Side-chain changes in a minibinder against a bacterial phosphohydrolase

The binder covers a mostly helical surface near the N-terminus of a bacterial phosphohydrolase, where nonpolar side chains lie among polar and charged ones. The binder has 63 residues and meets this surface mainly through two helices. All structures and changes in binding come from computational prediction, and none is measured.

Target sequence: MSDWLNRAMACAAIYHAGQTDKAGQDYIFHLKRVADRLSGDDQAVAWLHDIIEDTCYRMASLQQAFPVHIANAVDAMTKRGGESYATYLNRVKTNDMALRVKLADIADNSDPERLAKLDEKTRQRLKKKYETALEILLQEGE

Starting binder: MFDSFEYALILAELFKDNPLLDEEFADSMIDWAADNLGSLTPSEFTKMVKEKIKKYEEKEKKQ

Predicted starting complex, target first:
Amino acid sequence: MSDWLNRAMACAAIYHAGQTDKAGQDYIFHLKRVADRLSGDDQAVAWLHDIIEDTCYRMASLQQAFPVHIANAVDAMTKRGGESYATYLNRVKTNDMALRVKLADIADNSDPERLAKLDEKTRQRLKKKYETALEILLQEGE
Amino acid sequence: MFDSFEYALILAELFKDNPLLDEEFADSMIDWAADNLGSLTPSEFTKMVKEKIKKYEEKEKKQ
């Protein structure tokens, strides 16, 4: 049983409040859909996966509020300033939990119904981004 | 048997105006919410969250 899921949901709901995705839907619906693709503590990581990058919530606070395996996965999924996308994704691959959550995140972002709501330029840019990401994430041992 | 996501929606709606500039208040709300989701109805939860926000806002006005 994941006591951490309710805490992660509350934390994400409060800190992402008022944020919307590129199609104008409240951001927490994206978090819900990503979490629903997963199980156990992976769901808590899904709820928290953008909280450091997109809100004022600090990693130090997350480390105090959640167990180390959840904090480490969120840290792995948080892109650093100046970091290339390839470097970021290769770090995600080193953490099994982060990888599972990132793949679920891409699956939700790549949903054809969601992409169809965006203008063509944005849709094509995102499709290529996610195709490149999957090539990196699913490539074994190179 | 209450859907935990319904509680998350309540929190998101009530914090929309971004009163979260105070980390101590946000942390206390998170701890309280995590402990009370299973024991409160959505209506009771909403009432208590609103009450806590109101008390926090009143405290800020005294400063």

Each round alters binder residues and is compared with the current lead, initially the starting design. Its changes are discarded unless stated otherwise.

Round 1 puts arginine in place of Ala8, tyrosine in place of Ala12 and aspartate in place of Glu23. Both alanines graze the target's Ala13 and Ile28, and Glu23 grazes its Tyr15. The combination is predicted to be very harmful. No reliable binding arrangement emerges, perhaps because the larger side chains crowd the first helix away from the target.

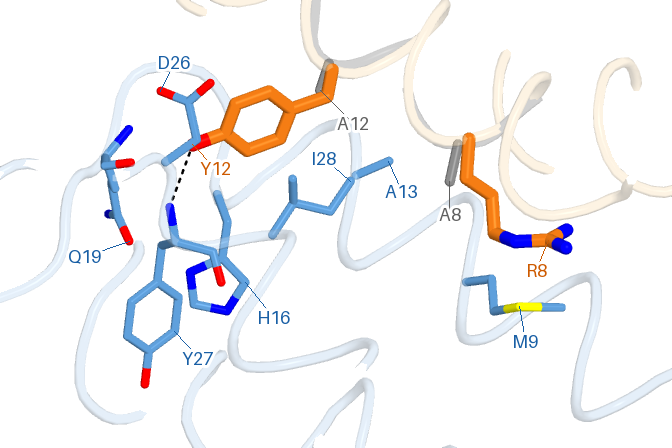
Tyrosine at binder position 12 and arginine at 8 near target Met9, Ala13 and Ile28, with old side chains gray, new ones orange and target residues blue. Dashes in these pictures mark polar contacts in a single prediction; the discussion ignores those that don't recur across predictions.

Round 2 tries threonine in place of Ser4, phenylalanine in place of Leu20 and histidine in place of Ile30. On the target, Ser4 hydrogen-bonds to Asn6, Leu20 touches Ile14 and Tyr15, and Ile30 touches Ala10, Cys11 and Tyr15. This set is predicted to be harmful. Thr4 loses the hydrogen bond, Phe20 finds no lasting partner and His30 leaves Tyr15, any of which could contribute.

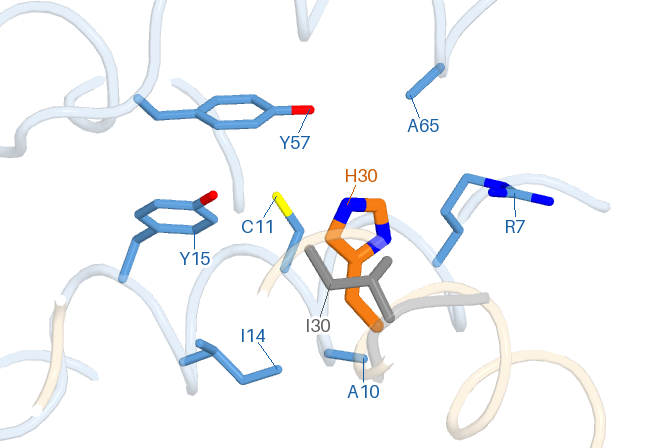
Histidine in place of binder Ile30, near target Ala10, Cys11 and Tyr15.

Round 3 uses phenylalanine in place of the same Ile30 and leucine in place of Lys16, a loop residue that skims the target's Ala17 and Gly18. The pair is predicted to be very harmful. Phe30 reaches further, to target Arg7, Tyr57 and Ala65, but the first helix loses contacts with target Met9 and Ile28. Gains on one helix may not offset losses on the other.

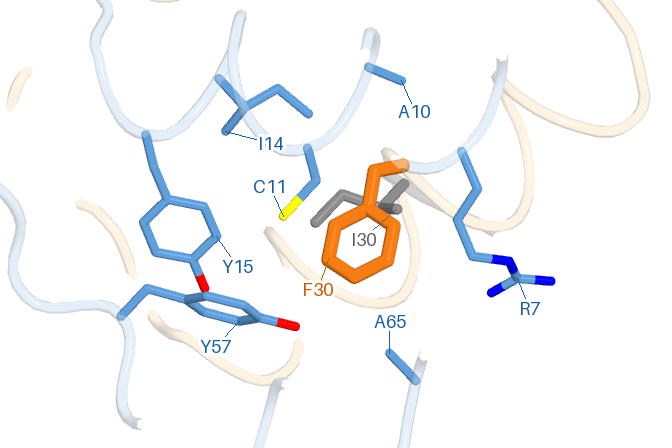
Phenylalanine in place of binder Ile30, near target Arg7, Tyr15, Tyr57 and Ala65.

Round 4 has glutamine in place of Phe5, isoleucine in place of Leu9 and glycine in place of Ala26. Phe5 lies against the target's Met9, Ile28, Phe29, Lys32 and Trp47, Leu9 against its Ile28 and Phe29, and Ala26 against its Tyr15. The result is predicted to be harmful. Gln5 hydrogen-bonds to target Asp36, but neither it nor Ile9 holds Ile28. Lost nonpolar packing is a likely cause, and glycine may also loosen the second helix.

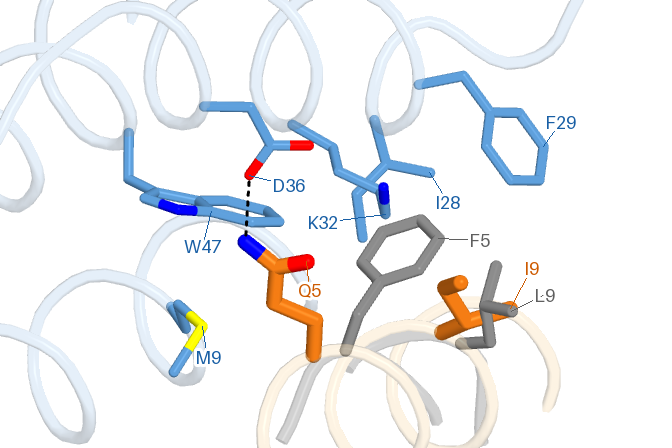
Glutamine at binder position 5 and isoleucine at 9, near target Ile28, Phe29 and Asp36.

Round 5 introduces tryptophan in place of both Ser4, the partner of target Asn6, and Leu9, which covers target Ile28 and Phe29. These changes are predicted to be harmless, with no gain. Trp9 keeps the leucine's partners, while Trp4 trades the hydrogen bond for packing against target Met1 and Met9. Both sites appear to have spare room.

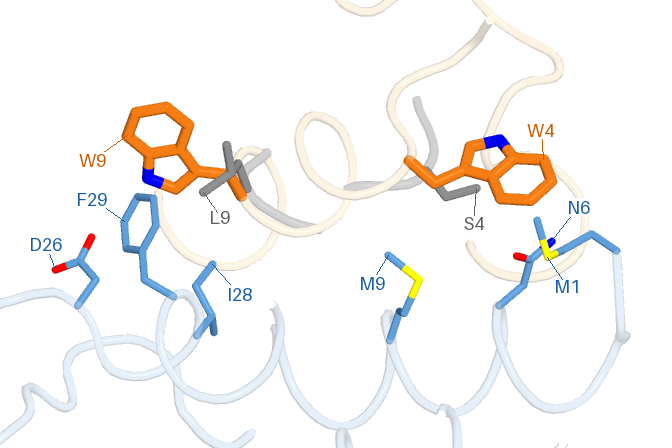
Tryptophans at binder positions 4 and 9, near target Met1, Met9, Ile28 and Phe29.

Round 6 combines alanine in place of Leu11, methionine in place of Phe15 and lysine in place of Ala34. Leu11 and Phe15 share the target's Ile14, and Ala34 rests against its Arg7. Together they are predicted to be very harmful. The binder has no dependable position, possibly because Ile14 loses cover or the lysine repels Arg7.

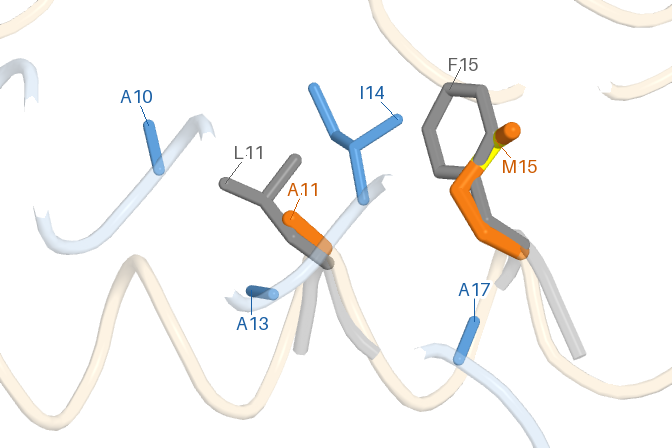
Alanine at binder position 11 and methionine at 15, near target Ala10, Ala13 and Ile14.

Round 7 sets phenylalanine in place of Leu9, beside target Ile28 and Phe29, and arginine in place of Met29, which just reaches target Ile14. The variant is predicted to be very harmful. Phe9 keeps both partners and Arg29 has no stable one, so the contacts do not readily explain the drop.

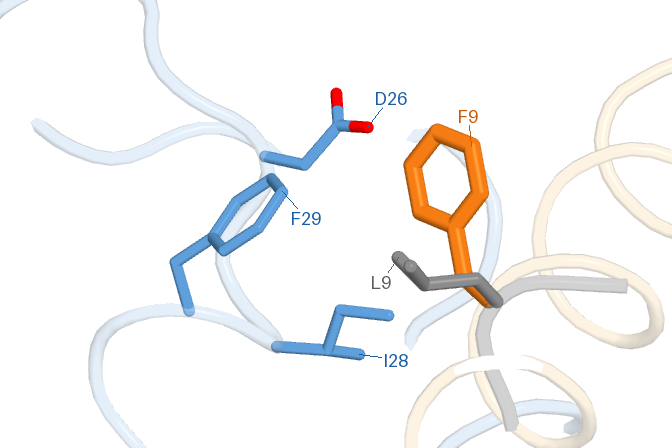
Phenylalanine in place of binder Leu9, near target Asp26, Ile28 and Phe29.

Round 8 again uses phenylalanine in place of Leu9, with valine in place of the broadly packed Phe5 and phenylalanine in place of Ala33, which grazes target Ala10. This trio is predicted to be harmless. Val5 retains only target Lys32, but Phe9 extends to that residue and Phe33 meets target Asn6 and Ala10, perhaps compensating. The tolerance of Phe9 casts suspicion on Arg29 in round 7.

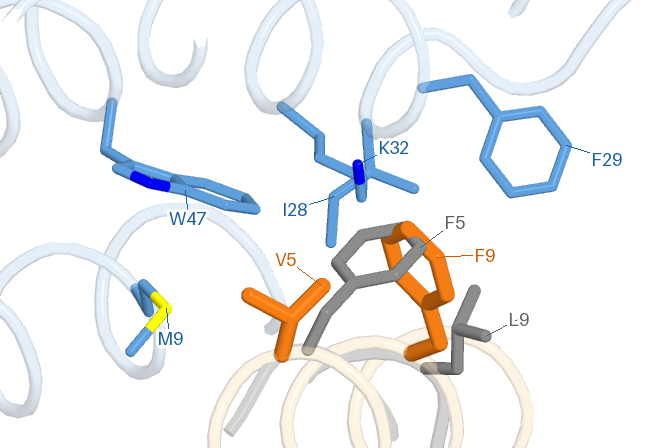
Valine at binder position 5 and phenylalanine at 9, near target Ile28, Phe29 and Lys32.

Round 9 brings proline in place of Ser4, asparagine in place of Ala12 and threonine in place of Ile30. The old residues respectively bond to target Asn6, graze target Ala13 and Ile28, and cover target Ala10, Cys11 and Tyr15. The set is predicted to be helpful and becomes the current lead. Asn12 hydrogen-bonds to the backbone of Ala13 and packs against Ile28, Pro4 touches target Met9, and Thr30 keeps Ala10 and Cys11. Binder Asp27 bonds to Tyr15, as it also does in some poorer variants. The asparagine's bond and proline's suitability for a helix start are plausible contributors, though neither is isolated.

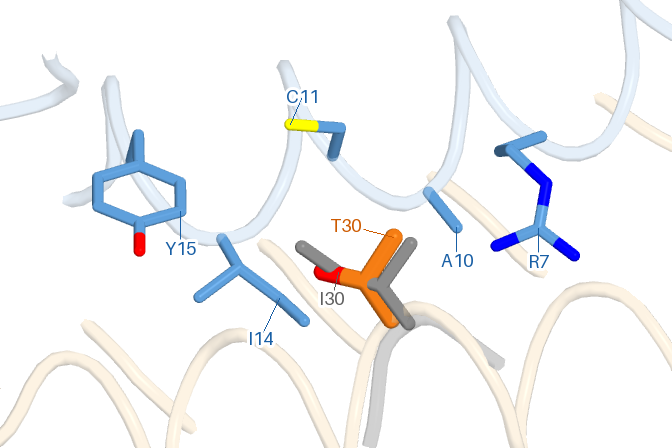
Threonine in place of binder Ile30, near target Ala10, Cys11 and Tyr15.

Round 10 tests phenylalanine in place of Thr30, beside target Ala10 and Cys11, and glutamate in place of Asp31, which forms a salt bridge with target Arg7. The pair is predicted to be harmless. Glu31 preserves the bridge, and Phe30 spreads as in round 3 without a net benefit. The ring alone therefore seems an unlikely explanation for that earlier loss.

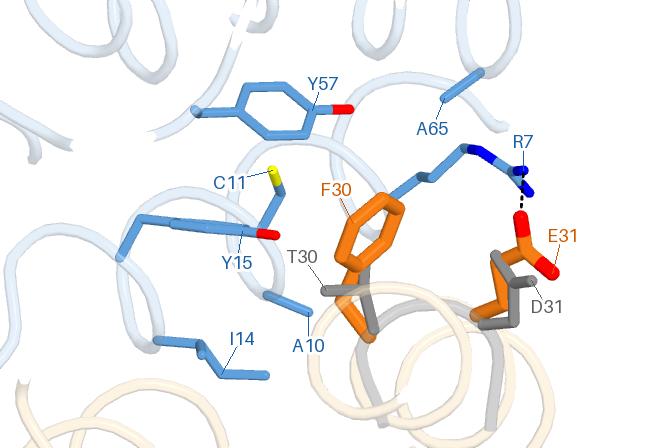
Phenylalanine at binder position 30 and glutamate at 31, near target Arg7, Tyr15 and Tyr57.

Round 11 places histidine at Lys16, isoleucine at Leu20 and valine at Thr30. Lys16 now forms a salt bridge with target Asp26, Leu20 only skims target Ile14 and Cys56, and Thr30 touches target Ala10 and Cys11. These changes, too, are predicted to be harmless. His16 gives up the bridge for target Gly18, Ile20 meets target Tyr15, and Val30 keeps the threonine's contacts. Neither the bridge nor the hydroxyl seems essential.

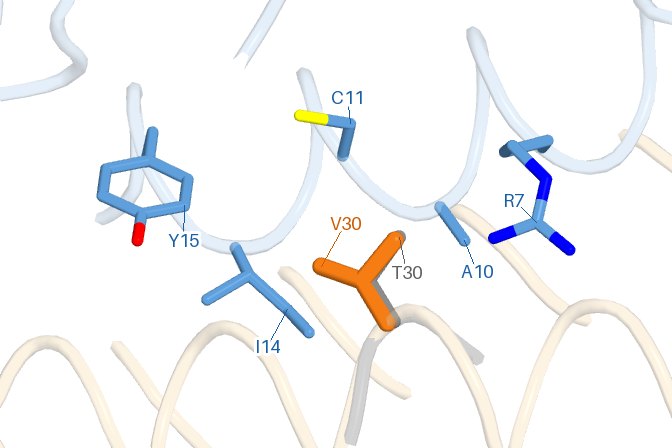
Valine in place of binder Thr30, near target Ala10 and Cys11.

Round 12 takes valine in place of Phe5, methionine in place of Ala33 and arginine in place of Ala34. Phe5 covers the patch around target Ile28, while the alanines adjoin target Ala10 and Arg7 respectively. The combination is predicted to be very harmful. Val5 again keeps only target Lys32, this time without Phe9 to help, and Met33 touches Ala10. Arg34 brings positive charge close to Arg7, so repulsion may compound the lost packing.

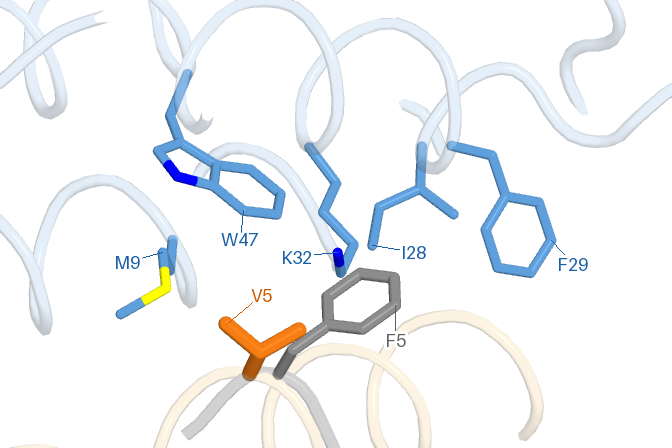
Valine in place of binder Phe5, near target Ile28, Lys32 and Trp47.

Round 13 puts phenylalanine in place of Lys16 and serine in place of Asp31, the salt-bridge partners of target Asp26 and Arg7. This pair is predicted to be harmful. Phe16 touches target Gly18, and Ser31 offers Arg7 only a hydrogen bond. Since round 11 tolerates losing the Asp26 bridge, the missing charge at 31 is the likelier cause.

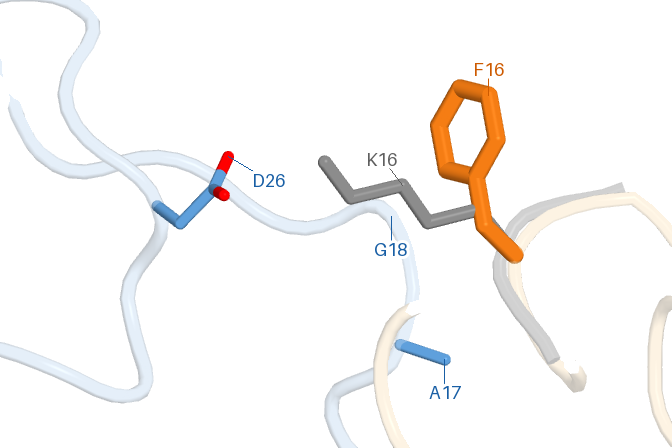
Phenylalanine in place of binder Lys16, near target Ala17, Gly18 and Asp26.

Round 14 tries leucine in place of Phe15, which touches target Ile14, and glutamate in place of Ala26, which touches target Tyr15. The changes are predicted to be very harmful. Leu15 still meets Ile14 and Glu26 meets both residues, although Thr30 loses target Ala10. The contacts explain little, but losing the ring or partly burying an acid could be costly.

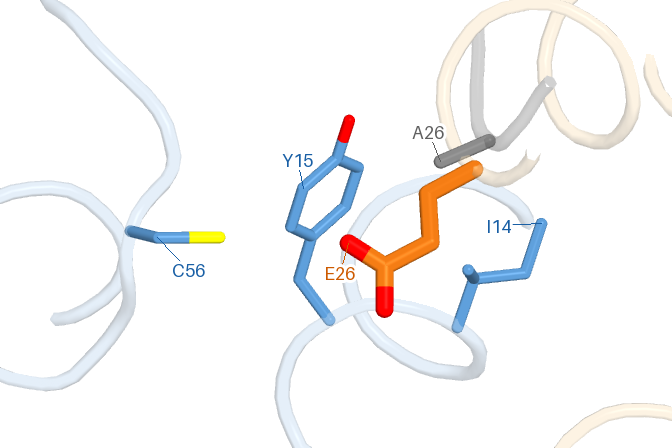
Glutamate in place of binder Ala26, near target Ile14, Tyr15 and Cys56.

Round 15 uses tyrosine in place of Phe5, on the patch around target Ile28, and methionine in place of Leu37, beside target Asn6. The pair is predicted to be helpful and is carried forward. Tyr5 keeps target Met9, Ile28, Lys32 and Trp47 but leaves Phe29, while Met37 adds target Ala10. A ring with a polar tip may suit a patch bordered by lysine, though either change could account for the gain.

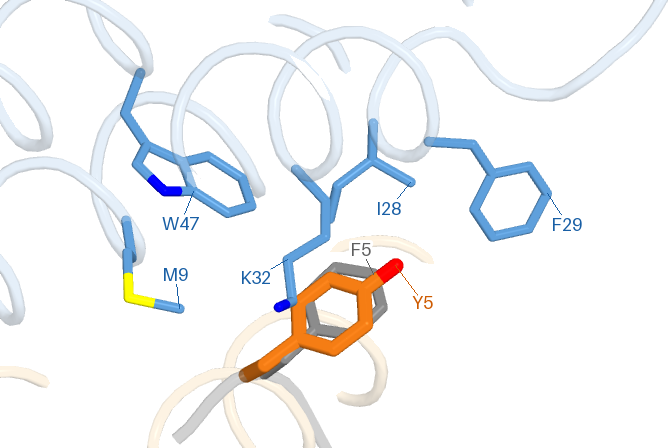
Tyrosine in place of binder Phe5, near target Met9, Ile28, Lys32 and Trp47.

Round 16 introduces lysine in place of both Tyr5 and Asn12, and glutamate in place of Leu9. All three old residues touch target Ile28. The set is predicted to be very harmful. Lys5 and Lys12 form salt bridges with target Asp36 and Asp26, but Lys5 also approaches the like-charged target Lys32, and Glu9 lies against target Phe29. The new bridges apparently cannot repay the lost nonpolar cover and backbone bond.

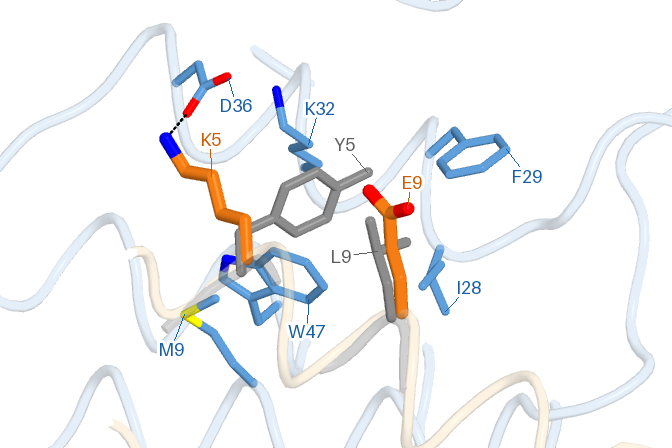
Lysine at binder position 5 and glutamate at 9, near target Phe29, Lys32 and Asp36.

Round 17 has valine in place of Leu9, which touches target Ile28, and leucine in place of Asn12, which bonds to the backbone of target Ala13. The result is predicted to be harmful. Val9 loses steady contact, Tyr5 leaves Ile28, and Leu12 packs against target Ala17, Asp26 and Ile28 without the bond. Reach at 9 and polarity at 12 may both matter.

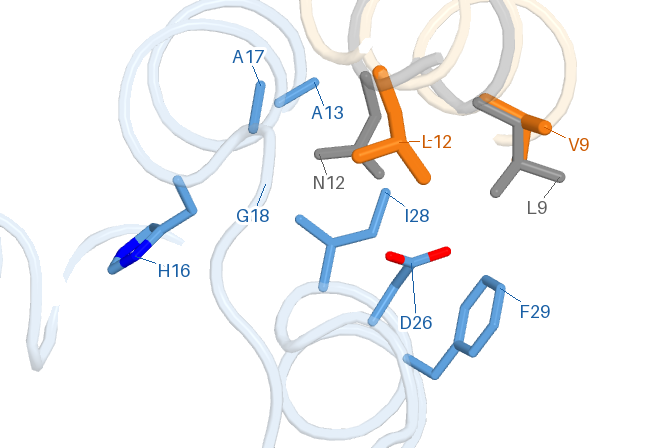
Leucine at binder position 12 and valine at 9, near target Ala13, Ala17 and Ile28.

Round 18 sets proline in place of Glu23, now salt-bridged to target Arg58, and isoleucine in place of Thr30, beside target Ala10 and Cys11. This pair is predicted to be harmless. The bridge disappears and Ile30 regains target Tyr15, suggesting that the threonine is not the main source of the gain in round 9.

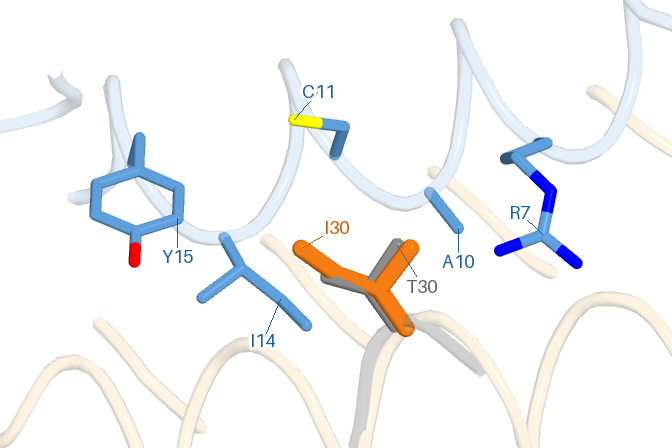
Isoleucine in place of binder Thr30, near target Ala10, Cys11 and Tyr15.

Round 19 brings asparagine in place of Asp3, which has no stable target contact, and lysine in place of Ala26, beside target Tyr15. The changes are predicted to be helpful and are kept. Asn3 also stays clear of the target, while Lys26 lies along both Ile14 and Tyr15. Glutamate reaches the same residues in round 14, so any benefit may come from lysine's longer hydrocarbon stem or from the binder's reduced negative charge.

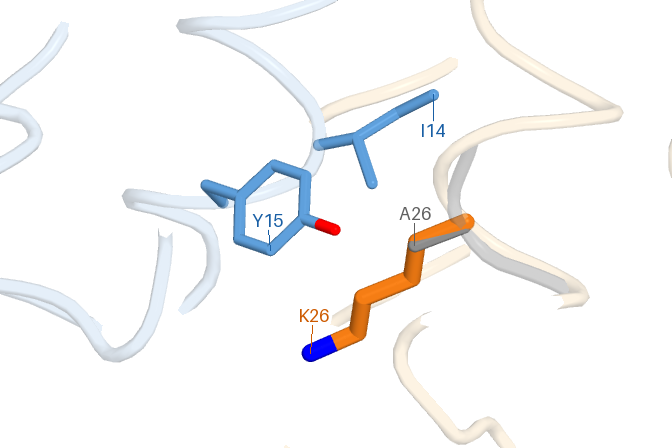
Lysine in place of binder Ala26, near target Ile14 and Tyr15.

This design is the best overall, with a confidently modelled interface and far better predicted binding than the start. It carries Asn3, Pro4, Tyr5, Asn12, Lys26, Thr30 and Met37.

Final binder: MFNPYEYALILNELFKDNPLLDEEFKDSMTDWAADNMGSLTPSEFTKMVKEKIKKYEEKEKKQ

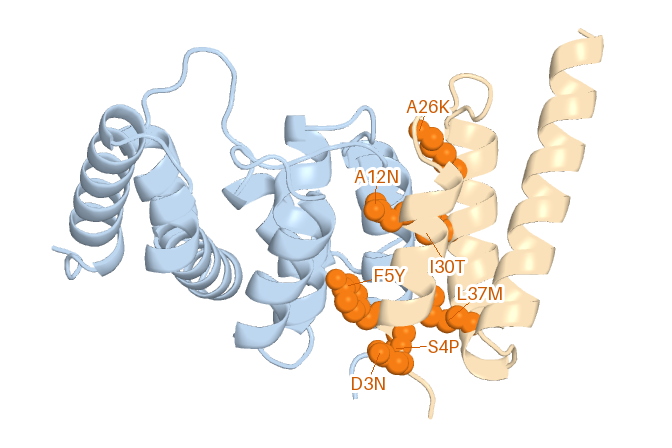
The final complex, with the target pale blue, the binder pale orange and side chains that differ from the start as orange spheres.

With the caveat that no change is tested alone, the predictions favor an aromatic ring at binder position 5 and leucine or a larger nonpolar residue at 9, covering the patch around target Ile28. They favor asparagine at 12 to bond with the backbone of target Ala13, and Leu11 and Phe15 over target Ile14. On the second helix, they favor lysine at 26 along target Ile14 and Tyr15, and an acid at 31 with alanine at 34 facing target Arg7. Binder Pro4 and Met37 flank target Asn6, while position 30 accepts threonine, valine, isoleucine or phenylalanine. Designs fare worse in the predictions when they crowd positions 8 and 12, put charges at 5 and 9, shrink 11 or 15, or carry an acid at 26, arginine at 29 or a positive charge at 34.